# Minibinder variants against a PadR family transcription regulator

The starting design is a helical minibinder of 72 residues that rests its fourth helix, and the loop leading into it, against a bacterial protein containing a PadR transcription regulator N-terminal domain. Nothing here is measured: all structures and all effects on binding are computed predictions.

Target sequence: MVTGGAYDKLELELRRGVVVLAALSQLHTARYGYELRQSLTENGMPIEEGTLYPLLRRLETQGVLTSEWRTDGGPPRRYYVLSADGRELYERLTNAWHGLNDTMDLLLKGGERHEP

Starting design: MGIREMFEDLVDRYPDNRAILEKNYALAKLSEESARIFEQSYRDLISAPVSEYTAGEWMEYYLIELRKAAAQ

Folding the sequences together gives this model.
């Protein structure tokens, strides 16, 4: 039996490929980090702040997201939203995800139905 | 409570953010206006329990405000 530590590590590696797309899917409208994390959790994609915040910064640096400060009604909050380039990237990544999903379906079914 | 004590308290609360706190503190020493901006950041940062990441974002906002004050 594989230990719980090995499963947890491998499961995280599996999730890493989709966490970016999941985050982008929630940023068609501007959201700040706490709000985005809540949205991802509510949709079944819990994510640690230590993963999410560096990801948002990297995506902004890459031009995929833009951000602005808003100060209305409380402490300052940094809102992120898909840039124009980010919207195009999101469309392409969504298509790539569907293609990967189809490919994985074939691979996993072929493995199960393989007979010597 | 002076800005030095505020800085030391914030480092104790948010040690992962020491580098940006040092930048904010250095700017806070330049004028009374800058000191007031830093004092506001202190009041915000102690008024609610937030993560190091949220605190870091607030500190970045105040760094921008402190730099504006220094450029005047």
């Amino acid at each position: 039996m594989v230990t719980g530590g090995a499963y947890d590590k491998l499961e995280l590696e599996l999730r890493r490929g989709v966490v970016v797309l999941a985050a982008l899917s929630q940023l068609h409208t501007a959201r700040y980090g706490y709000e985005l994390r809540q949205s991802l959790t509510e949709n079944g994609m819990p994510i640690e702040e230590g993963t999410l915040y560096p990801l948002l910064r990297r995506l902004e640096t890459q031009g995929v997201l833009t951000s602005e400060w808003r100060t209305d009604g409380g402490p300052p909050r940094r809102y992120y939203v898909l840039s124009a380039d980010g919207r195009e990237l999101y469309e392409r990544l969504t298509n790539a995800w569907h293609g990967l999903n189809d490919t994985m379906d074939l691979l996993l079914k072929g493995g199960e139905r393989h007979e010597p | 409570m002076g800005i030095r004590e505020m800085f030391e308290d914030l480092v104790d609360r948010y040690p992962d953010n020491r580098a940006i706190l040092e930048k904010n503190y250095a700017l806070a020493k330049l004028s009374e206006e800058s000191a007031r901006i830093f004092e506001q950041s202190y009041r915000d940062l102690i008024s609610a329990p937030v993560s190091e990441y949220t605190a870091g974002e607030w500190m970045e906002y105040y760094l921008i405000e402190l730099r504006k004050a220094a450029a005047q």

At one end of the interface, the binder's Ser51 hydrogen bonds to target Glu49, and binder Tyr53 lies against a helical patch made of target Glu49, Gly50 and Tyr53. Both chains have a tyrosine at position 53. In the middle, binder Glu57 touches target Tyr53 and Trp69, while binder Glu60 forms salt bridges with target Arg57 and Arg78 and also leans on Trp69.

The remaining contacts involve the target strand that carries Trp69 and the loop that follows it. Binder Trp58 covers target Pro75 and Pro76 and hydrogen bonds to the Pro76 backbone. Binder Tyr61 sits against target Trp69, Thr71 and Pro76, and binder Ile64 meets Trp69 a turn further along the helix.

Each trial makes one substitution in the current lead, meaning the best design so far, and is compared with it.

## 1. Glutamate 60 to lysine

The glutamate 60 to lysine substitution is predicted to reduce affinity for the target. Glu60, on the fourth helix, pairs with target Arg57 and Arg78 and rests against Trp69. The lysine variant cannot be placed reliably on the target, so its contacts are unknown. A likely explanation is that reversing the charge turns attraction to the arginines into repulsion. The starting design remains the current lead.

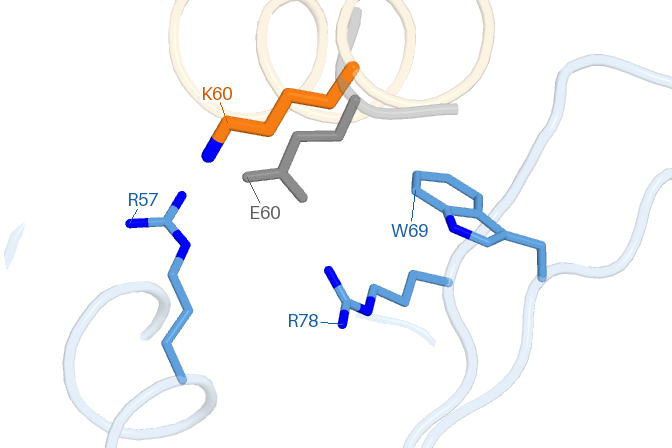
Glutamate 60 (gray) to lysine (orange), with target Arg57, Trp69 and Arg78 in blue. These views use one predicted model apiece and draw its polar contacts as dashes; a bond that most other predictions lack is treated as absent in the text.

## 2. Isoleucine 64 to tyrosine

Isoleucine 64 to tyrosine gives a worse predicted binder. Ile64, toward the far end of the fourth helix, offers a compact hydrophobic surface to target Trp69. With tyrosine, the prediction settles on no trustworthy arrangement of the complex. The longer, rigid side chain may fit poorly beside the tryptophan, and Ile64 stays.

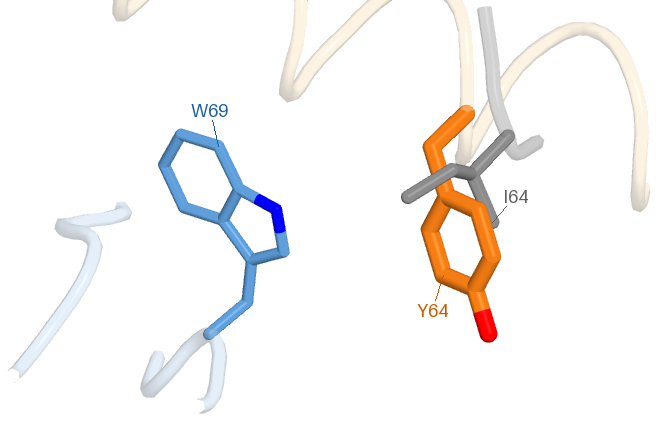
Isoleucine 64 to tyrosine, with target Trp69.

## 3. Tryptophan 58 to aspartate

With tryptophan 58 changed to aspartate, the binder is expected to hold the target less firmly. Trp58 reaches from the fourth helix to target Pro75 and Pro76 and hydrogen bonds to the backbone of the latter. How the aspartate variant sits is uncertain, but a short, charged side chain is probably a poor partner for nonpolar proline rings. The substitution is dropped.

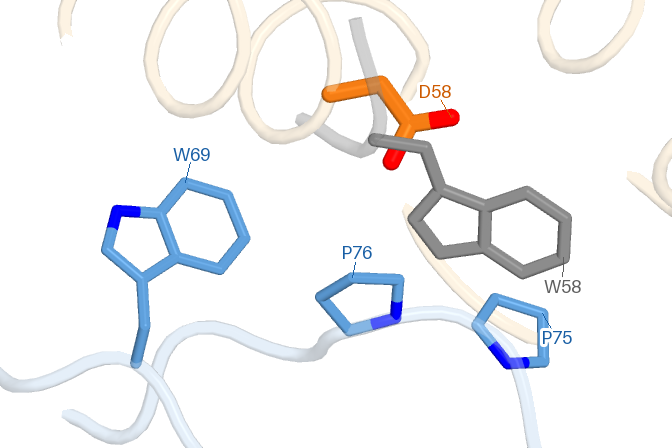
Tryptophan 58 to aspartate, with target Trp69, Pro75 and Pro76.

## 4. Threonine 54 to glutamate

The threonine 54 to glutamate substitution enhances predicted affinity for the target. Thr54, near the start of the fourth helix, only grazes target Glu49 and Tyr53. The new glutamate lies close to Glu49, a pairing of like charges that would normally be unfavorable, so its own contacts do not explain the gain. Elsewhere, binder Glu57 picks up a hydrogen bond to target Tyr80, which may contribute. The Glu54 variant becomes the current lead.

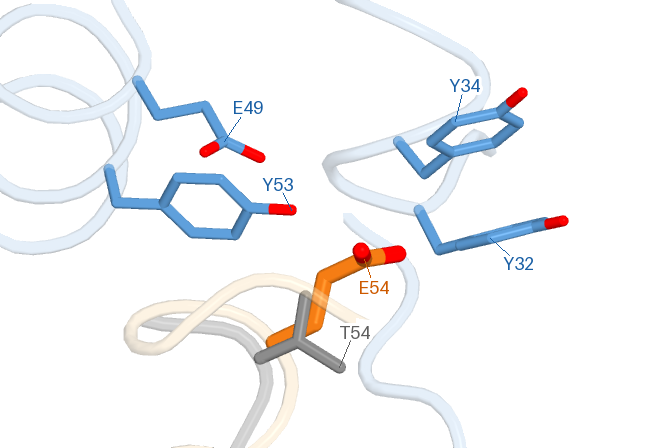
Threonine 54 to glutamate, with target Tyr32, Tyr34, Glu49 and Tyr53.

## 5. Tryptophan 58 to isoleucine

Tryptophan 58 to isoleucine gives a far better predicted binder. Tryptophan touches target Pro75 and Pro76 and bonds to the Pro76 backbone, whereas isoleucine keeps only the contact with Pro75. Those losses do not account for so large a gain. One possibility is that a smaller hydrophobic side chain lets the helix settle more comfortably against the target loop, while still supplying the nonpolar surface that aspartate lacks. Ile58 joins Glu54 in the current lead.

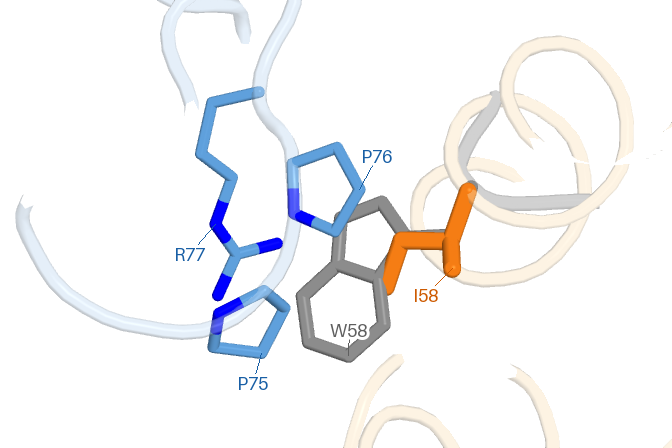
Tryptophan 58 to isoleucine, with target Pro75, Pro76 and Arg77.

## 6. Tyrosine 61 to phenylalanine

With tyrosine 61 changed to phenylalanine, the modelled binder holds the target about as firmly. Either ring extends from the fourth helix to lie against target Trp69, Thr71 and Pro76. Phenylalanine is tyrosine without the hydroxyl, so that group appears to add little here. The current lead keeps Tyr61.

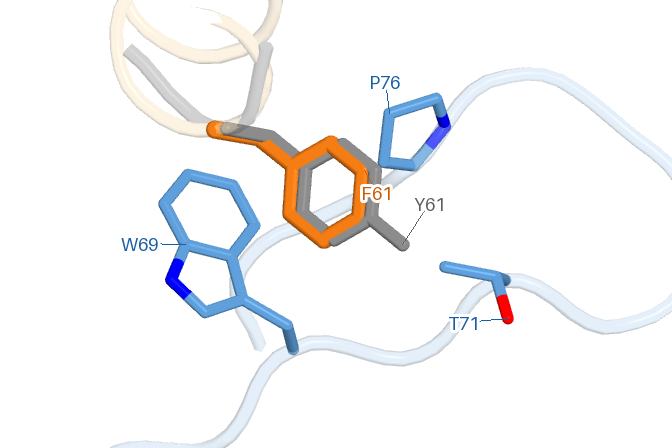
Tyrosine 61 to phenylalanine, with target Trp69, Thr71 and Pro76.

## 7. Glutamate 54 to histidine

The glutamate 54 to histidine substitution reduces computed affinity for the target. In the current lead, Glu54 rests against target Tyr34 and is still near Glu49. Histidine keeps the Tyr34 contact, removes the like-charge pairing, and both touches and hydrogen bonds to target Tyr53. These changes look favorable and leave the result unexplained. Since glutamate outperforms both threonine and histidine, its charge may be useful, perhaps because target Arg77 is nearby. Glu54 stays.

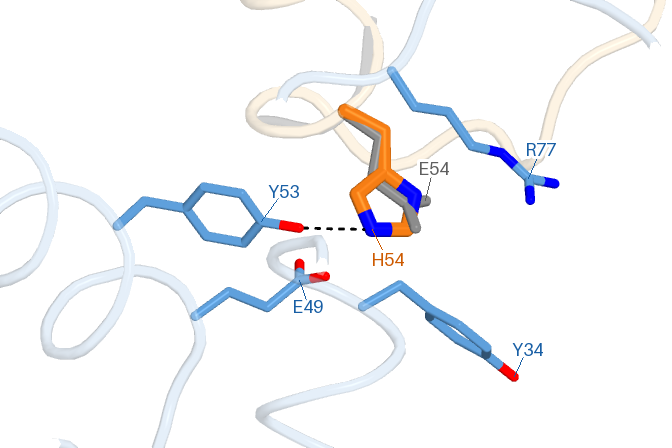
Glutamate 54 to histidine, with target Tyr34, Glu49, Tyr53 and Arg77.

## 8. Tyrosine 62 to leucine

Tyrosine 62 to leucine is predicted to make a far worse binder. In the current lead, Tyr62 on the fourth helix lies against target Pro76, while leucine makes no lasting contact with the target. Aromatic rings pair well with proline rings, and the shorter aliphatic side chain probably cannot reach far enough to replace that interaction. Tyr62 is retained.

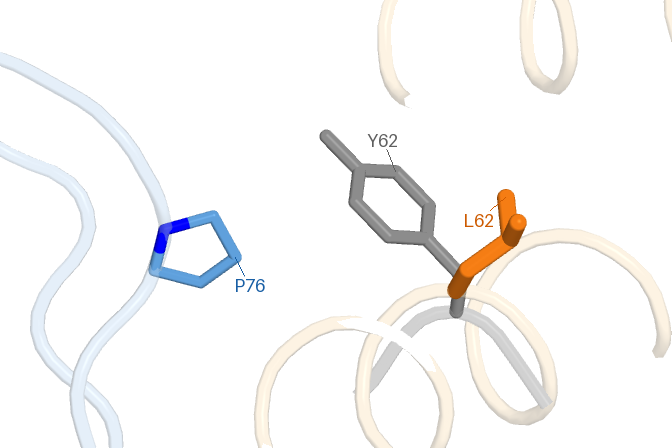
Tyrosine 62 to leucine, with target Pro76.

## 9. Glutamate 60 to tyrosine

With glutamate 60 changed to tyrosine, the binder is predicted to hold the target much less firmly. Tyrosine lies against target Trp69 and Arg78 but gives up the salt bridges to Arg57 and Arg78. Binder Glu57 forms its own salt bridge with target Arg57, evidently without making up the loss. Together with the lysine result, this suggests that position 60 needs a negative charge and that filling the space is not enough. Glu60 stays.

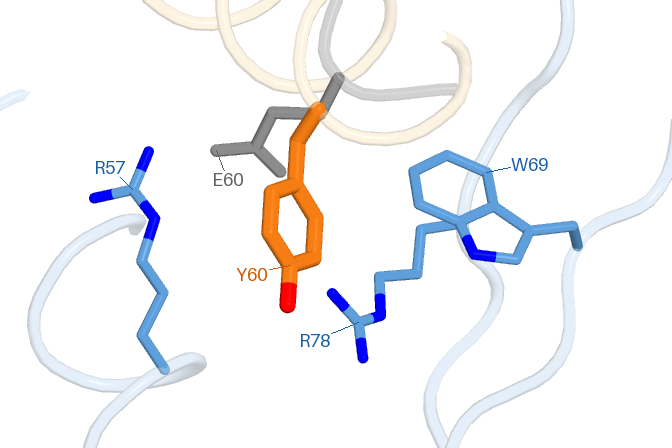
Glutamate 60 to tyrosine, with target Arg57, Trp69 and Arg78.

## 10. Serine 51 to lysine

The serine 51 to lysine substitution is expected to reduce affinity for the target. Ser51, in the loop before the fourth helix, hydrogen bonds to target Glu49. Lysine might seem a natural partner for that glutamate, but it only lies against it and brings a positive charge close to target Arg37. The lost bond and the repulsion probably outweigh a new contact between binder Tyr53 and target Pro54. The current lead is unchanged.

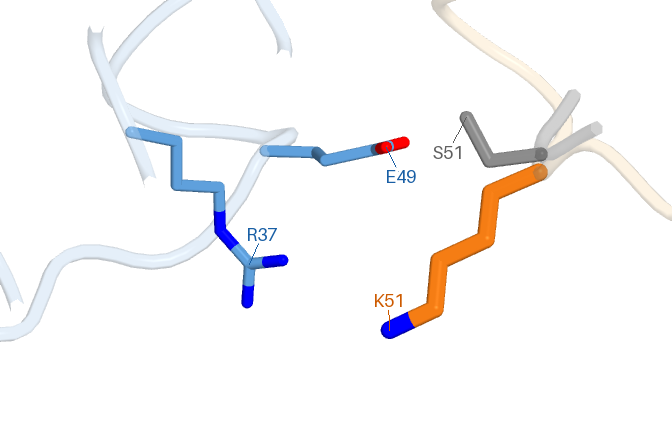
Serine 51 to lysine, with target Arg37 and Glu49.

## 11. Valine 50 to phenylalanine

Valine 50 to phenylalanine gives a better predicted binder. Val50, in the same binder loop, has no persistent contact with the target, whereas phenylalanine reaches target Pro75 and Arg77. A flat aromatic ring suits both a proline ring and the long side chain of arginine, so the gain plausibly comes from extending the interface onto this patch. Phe50 is carried forward with Glu54 and Ile58.

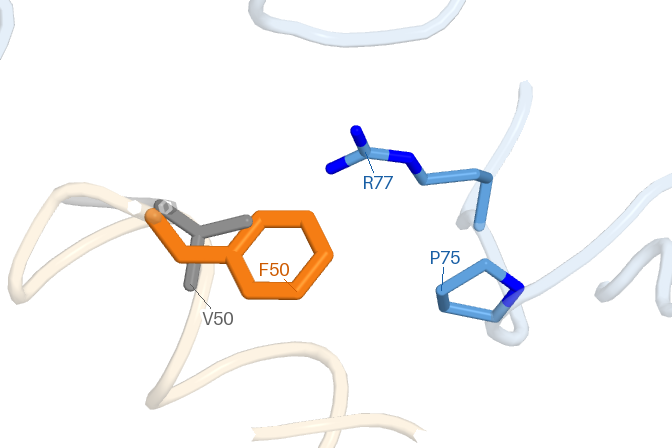
Valine 50 to phenylalanine, with target Pro75 and Arg77.

## 12. Tyrosine 53 to tryptophan

With its tyrosine 53 changed to tryptophan, the binder is computed to hold the target about as firmly. From the start of the fourth helix, both rings cover target Glu49, Gly50 and Tyr53. Tryptophan also reaches target Pro54, and binder Glu57 gains contacts with target Trp69 and Arg78. The additions bring no clear benefit, suggesting that tyrosine already covers the useful part of this patch. The current lead keeps tyrosine.

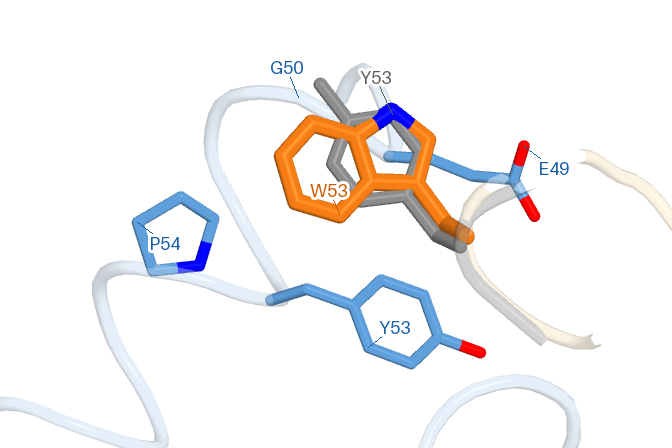
Binder tyrosine 53 to tryptophan, with target Glu49, Gly50, Tyr53 and Pro54.

## 13. Glutamate 57 to isoleucine

The glutamate 57 to isoleucine substitution sharply reduces predicted affinity for the target. In the current lead, Glu57 on the fourth helix rests against target Tyr53. The isoleucine variant yields no dependable model of the complex, so any explanation is tentative. A branched, nonpolar side chain may be ill suited to a site bordered by the polar groups of target Arg78 and Tyr80. Glu57 is retained.

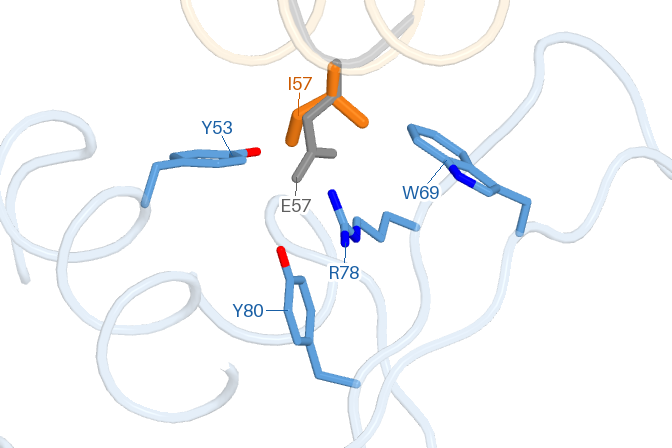
Glutamate 57 to isoleucine, with the variant overlaid on the earlier design's pose beside target Tyr53, Trp69, Arg78 and Tyr80.

## 14. Phenylalanine 50 to isoleucine

Phenylalanine 50 to isoleucine makes a worse binder in the prediction. The ring's contacts with target Pro75 and Arg77 disappear, and isoleucine, like valine, fails to engage the target consistently. A salt bridge that binder Glu54 makes with target Arg77 in the current lead is also lost. Hydrophobicity alone thus seems insufficient at this loop position, where the ring provides reach and may help position the arginine. Phe50 stays.

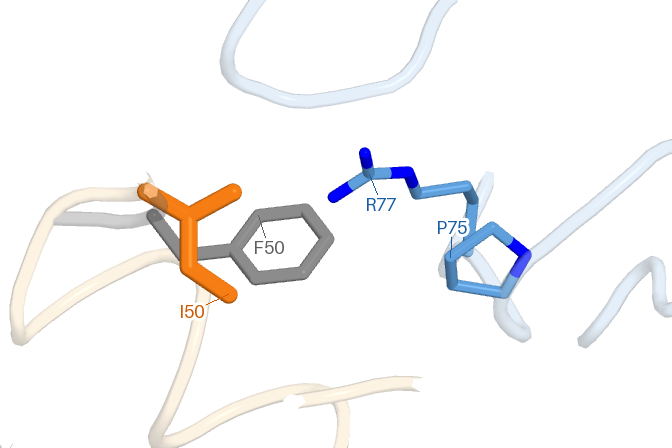
Phenylalanine 50 to isoleucine, with target Pro75 and Arg77.

## 15. Serine 51 to aspartate

With serine 51 changed to aspartate, the binder is expected to hold the target less firmly. Aspartate still touches target Glu49 from the loop, but replaces serine's hydrogen bond with a like charge. Binder Glu54 is no longer close to Glu49, which does not rescue the variant. As both lysine and aspartate fall short, a small, neutral hydrogen bond donor appears to suit this spot. Ser51 is kept.

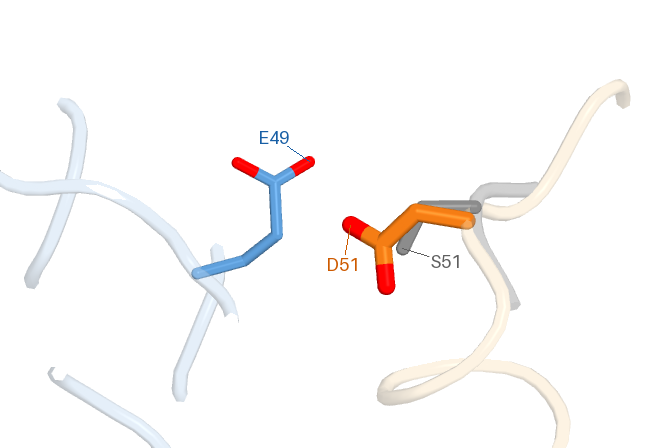
Serine 51 to aspartate, with target Glu49.

## 16. Glutamate 57 to tryptophan

The glutamate 57 to tryptophan substitution reduces modelled affinity for the target. Where glutamate touches only target Tyr53, tryptophan spreads across target Tyr53, Arg57, Trp69, Arg78 and Tyr80, and hydrogen bonds to Tyr80. Its neighbors change too: binder Glu54 gains a hydrogen bond to target Tyr53 but leaves Tyr34, and binder Glu60 loses its salt bridge with target Arg78. The bulky ring may win its contacts at the expense of more valuable ones and, like isoleucine, it removes a negative charge near the target's arginines. The current lead keeps Glu57.

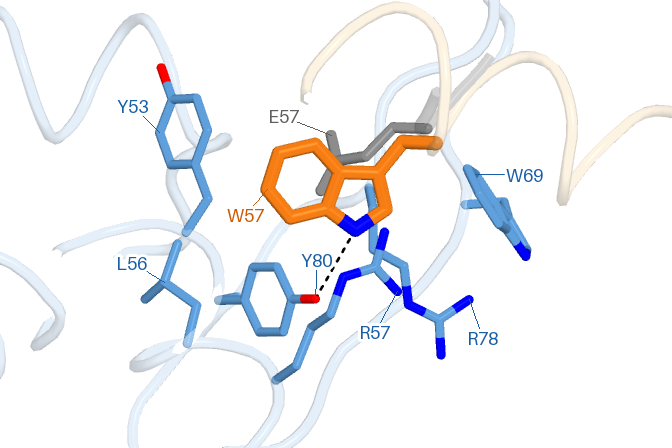
Glutamate 57 to tryptophan, with target Tyr53, Leu56, Arg57, Trp69, Arg78 and Tyr80.

## 17. Tyrosine 61 to valine

Tyrosine 61 to valine gives a far worse predicted binder. Valine still touches target Trp69 and Pro76 but no longer reaches Thr71, and a new hydrogen bond from binder Glu57 to target Tyr80 does not compensate. Given that phenylalanine is tolerated, the broad aromatic ring is probably what matters, filling the space between the target's strand and loop. Tyr61 stays.

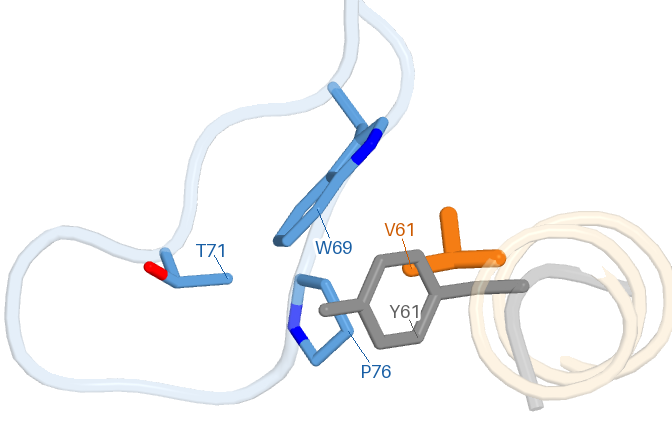
Tyrosine 61 to valine, with target Trp69, Thr71 and Pro76.

## The best design of the series

The best design is the variant from trial 11, which combines valine 50 to phenylalanine, threonine 54 to glutamate and tryptophan 58 to isoleucine. It is predicted to bind far better than the starting design, and its interface is modelled with confidence. Besides the fourth helix and the preceding loop, that interface includes Asp44 on the binder's third helix, which touches target Pro75.

Final design: MGIREMFEDLVDRYPDNRAILEKNYALAKLSEESARIFEQSYRDLISAPFSEYEAGEIMEYYLIELRKAAAQ

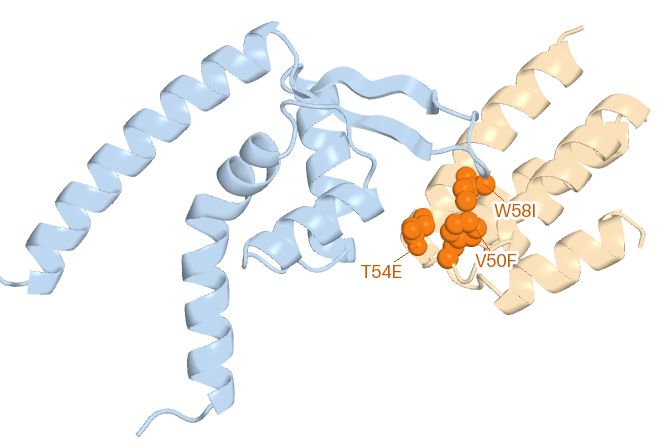
The whole final complex, with the target in pale blue, the binder in pale orange and the side chains that differ from the start as orange spheres.

## What this target wants from a binder

Around the target's Pro75 and Pro76 loop, the predictions favor aromatic rings at binder positions 50, 61 and 62, together with a compact hydrophobic residue at 58. Phenylalanine serves at 50, tyrosine or phenylalanine at 61, tyrosine at 62 and isoleucine at 58. Beside target Trp69, isoleucine is preferred to tyrosine at binder position 64.

Near the target's arginines, they favor glutamate. Binder Glu60 pairs with target Arg57 and Arg78, binder Glu54 pairs with target Arg77, and binder Glu57 seems to matter more than its modest contact suggests. On the helical patch around target Glu49, they favor serine at binder position 51 for its hydrogen bond, and either tyrosine or tryptophan at 53.

The predictions argue against trading the rings at 50, 61 or 62 for smaller aliphatic side chains, replacing the interface glutamates, or placing a charge at 51 or aspartate at 58. They also discourage adding bulk simply to touch more of the target: tryptophan at 53, 57 or 58 makes wider contact than the residue in the best design, yet at none of them is it predicted to bind better.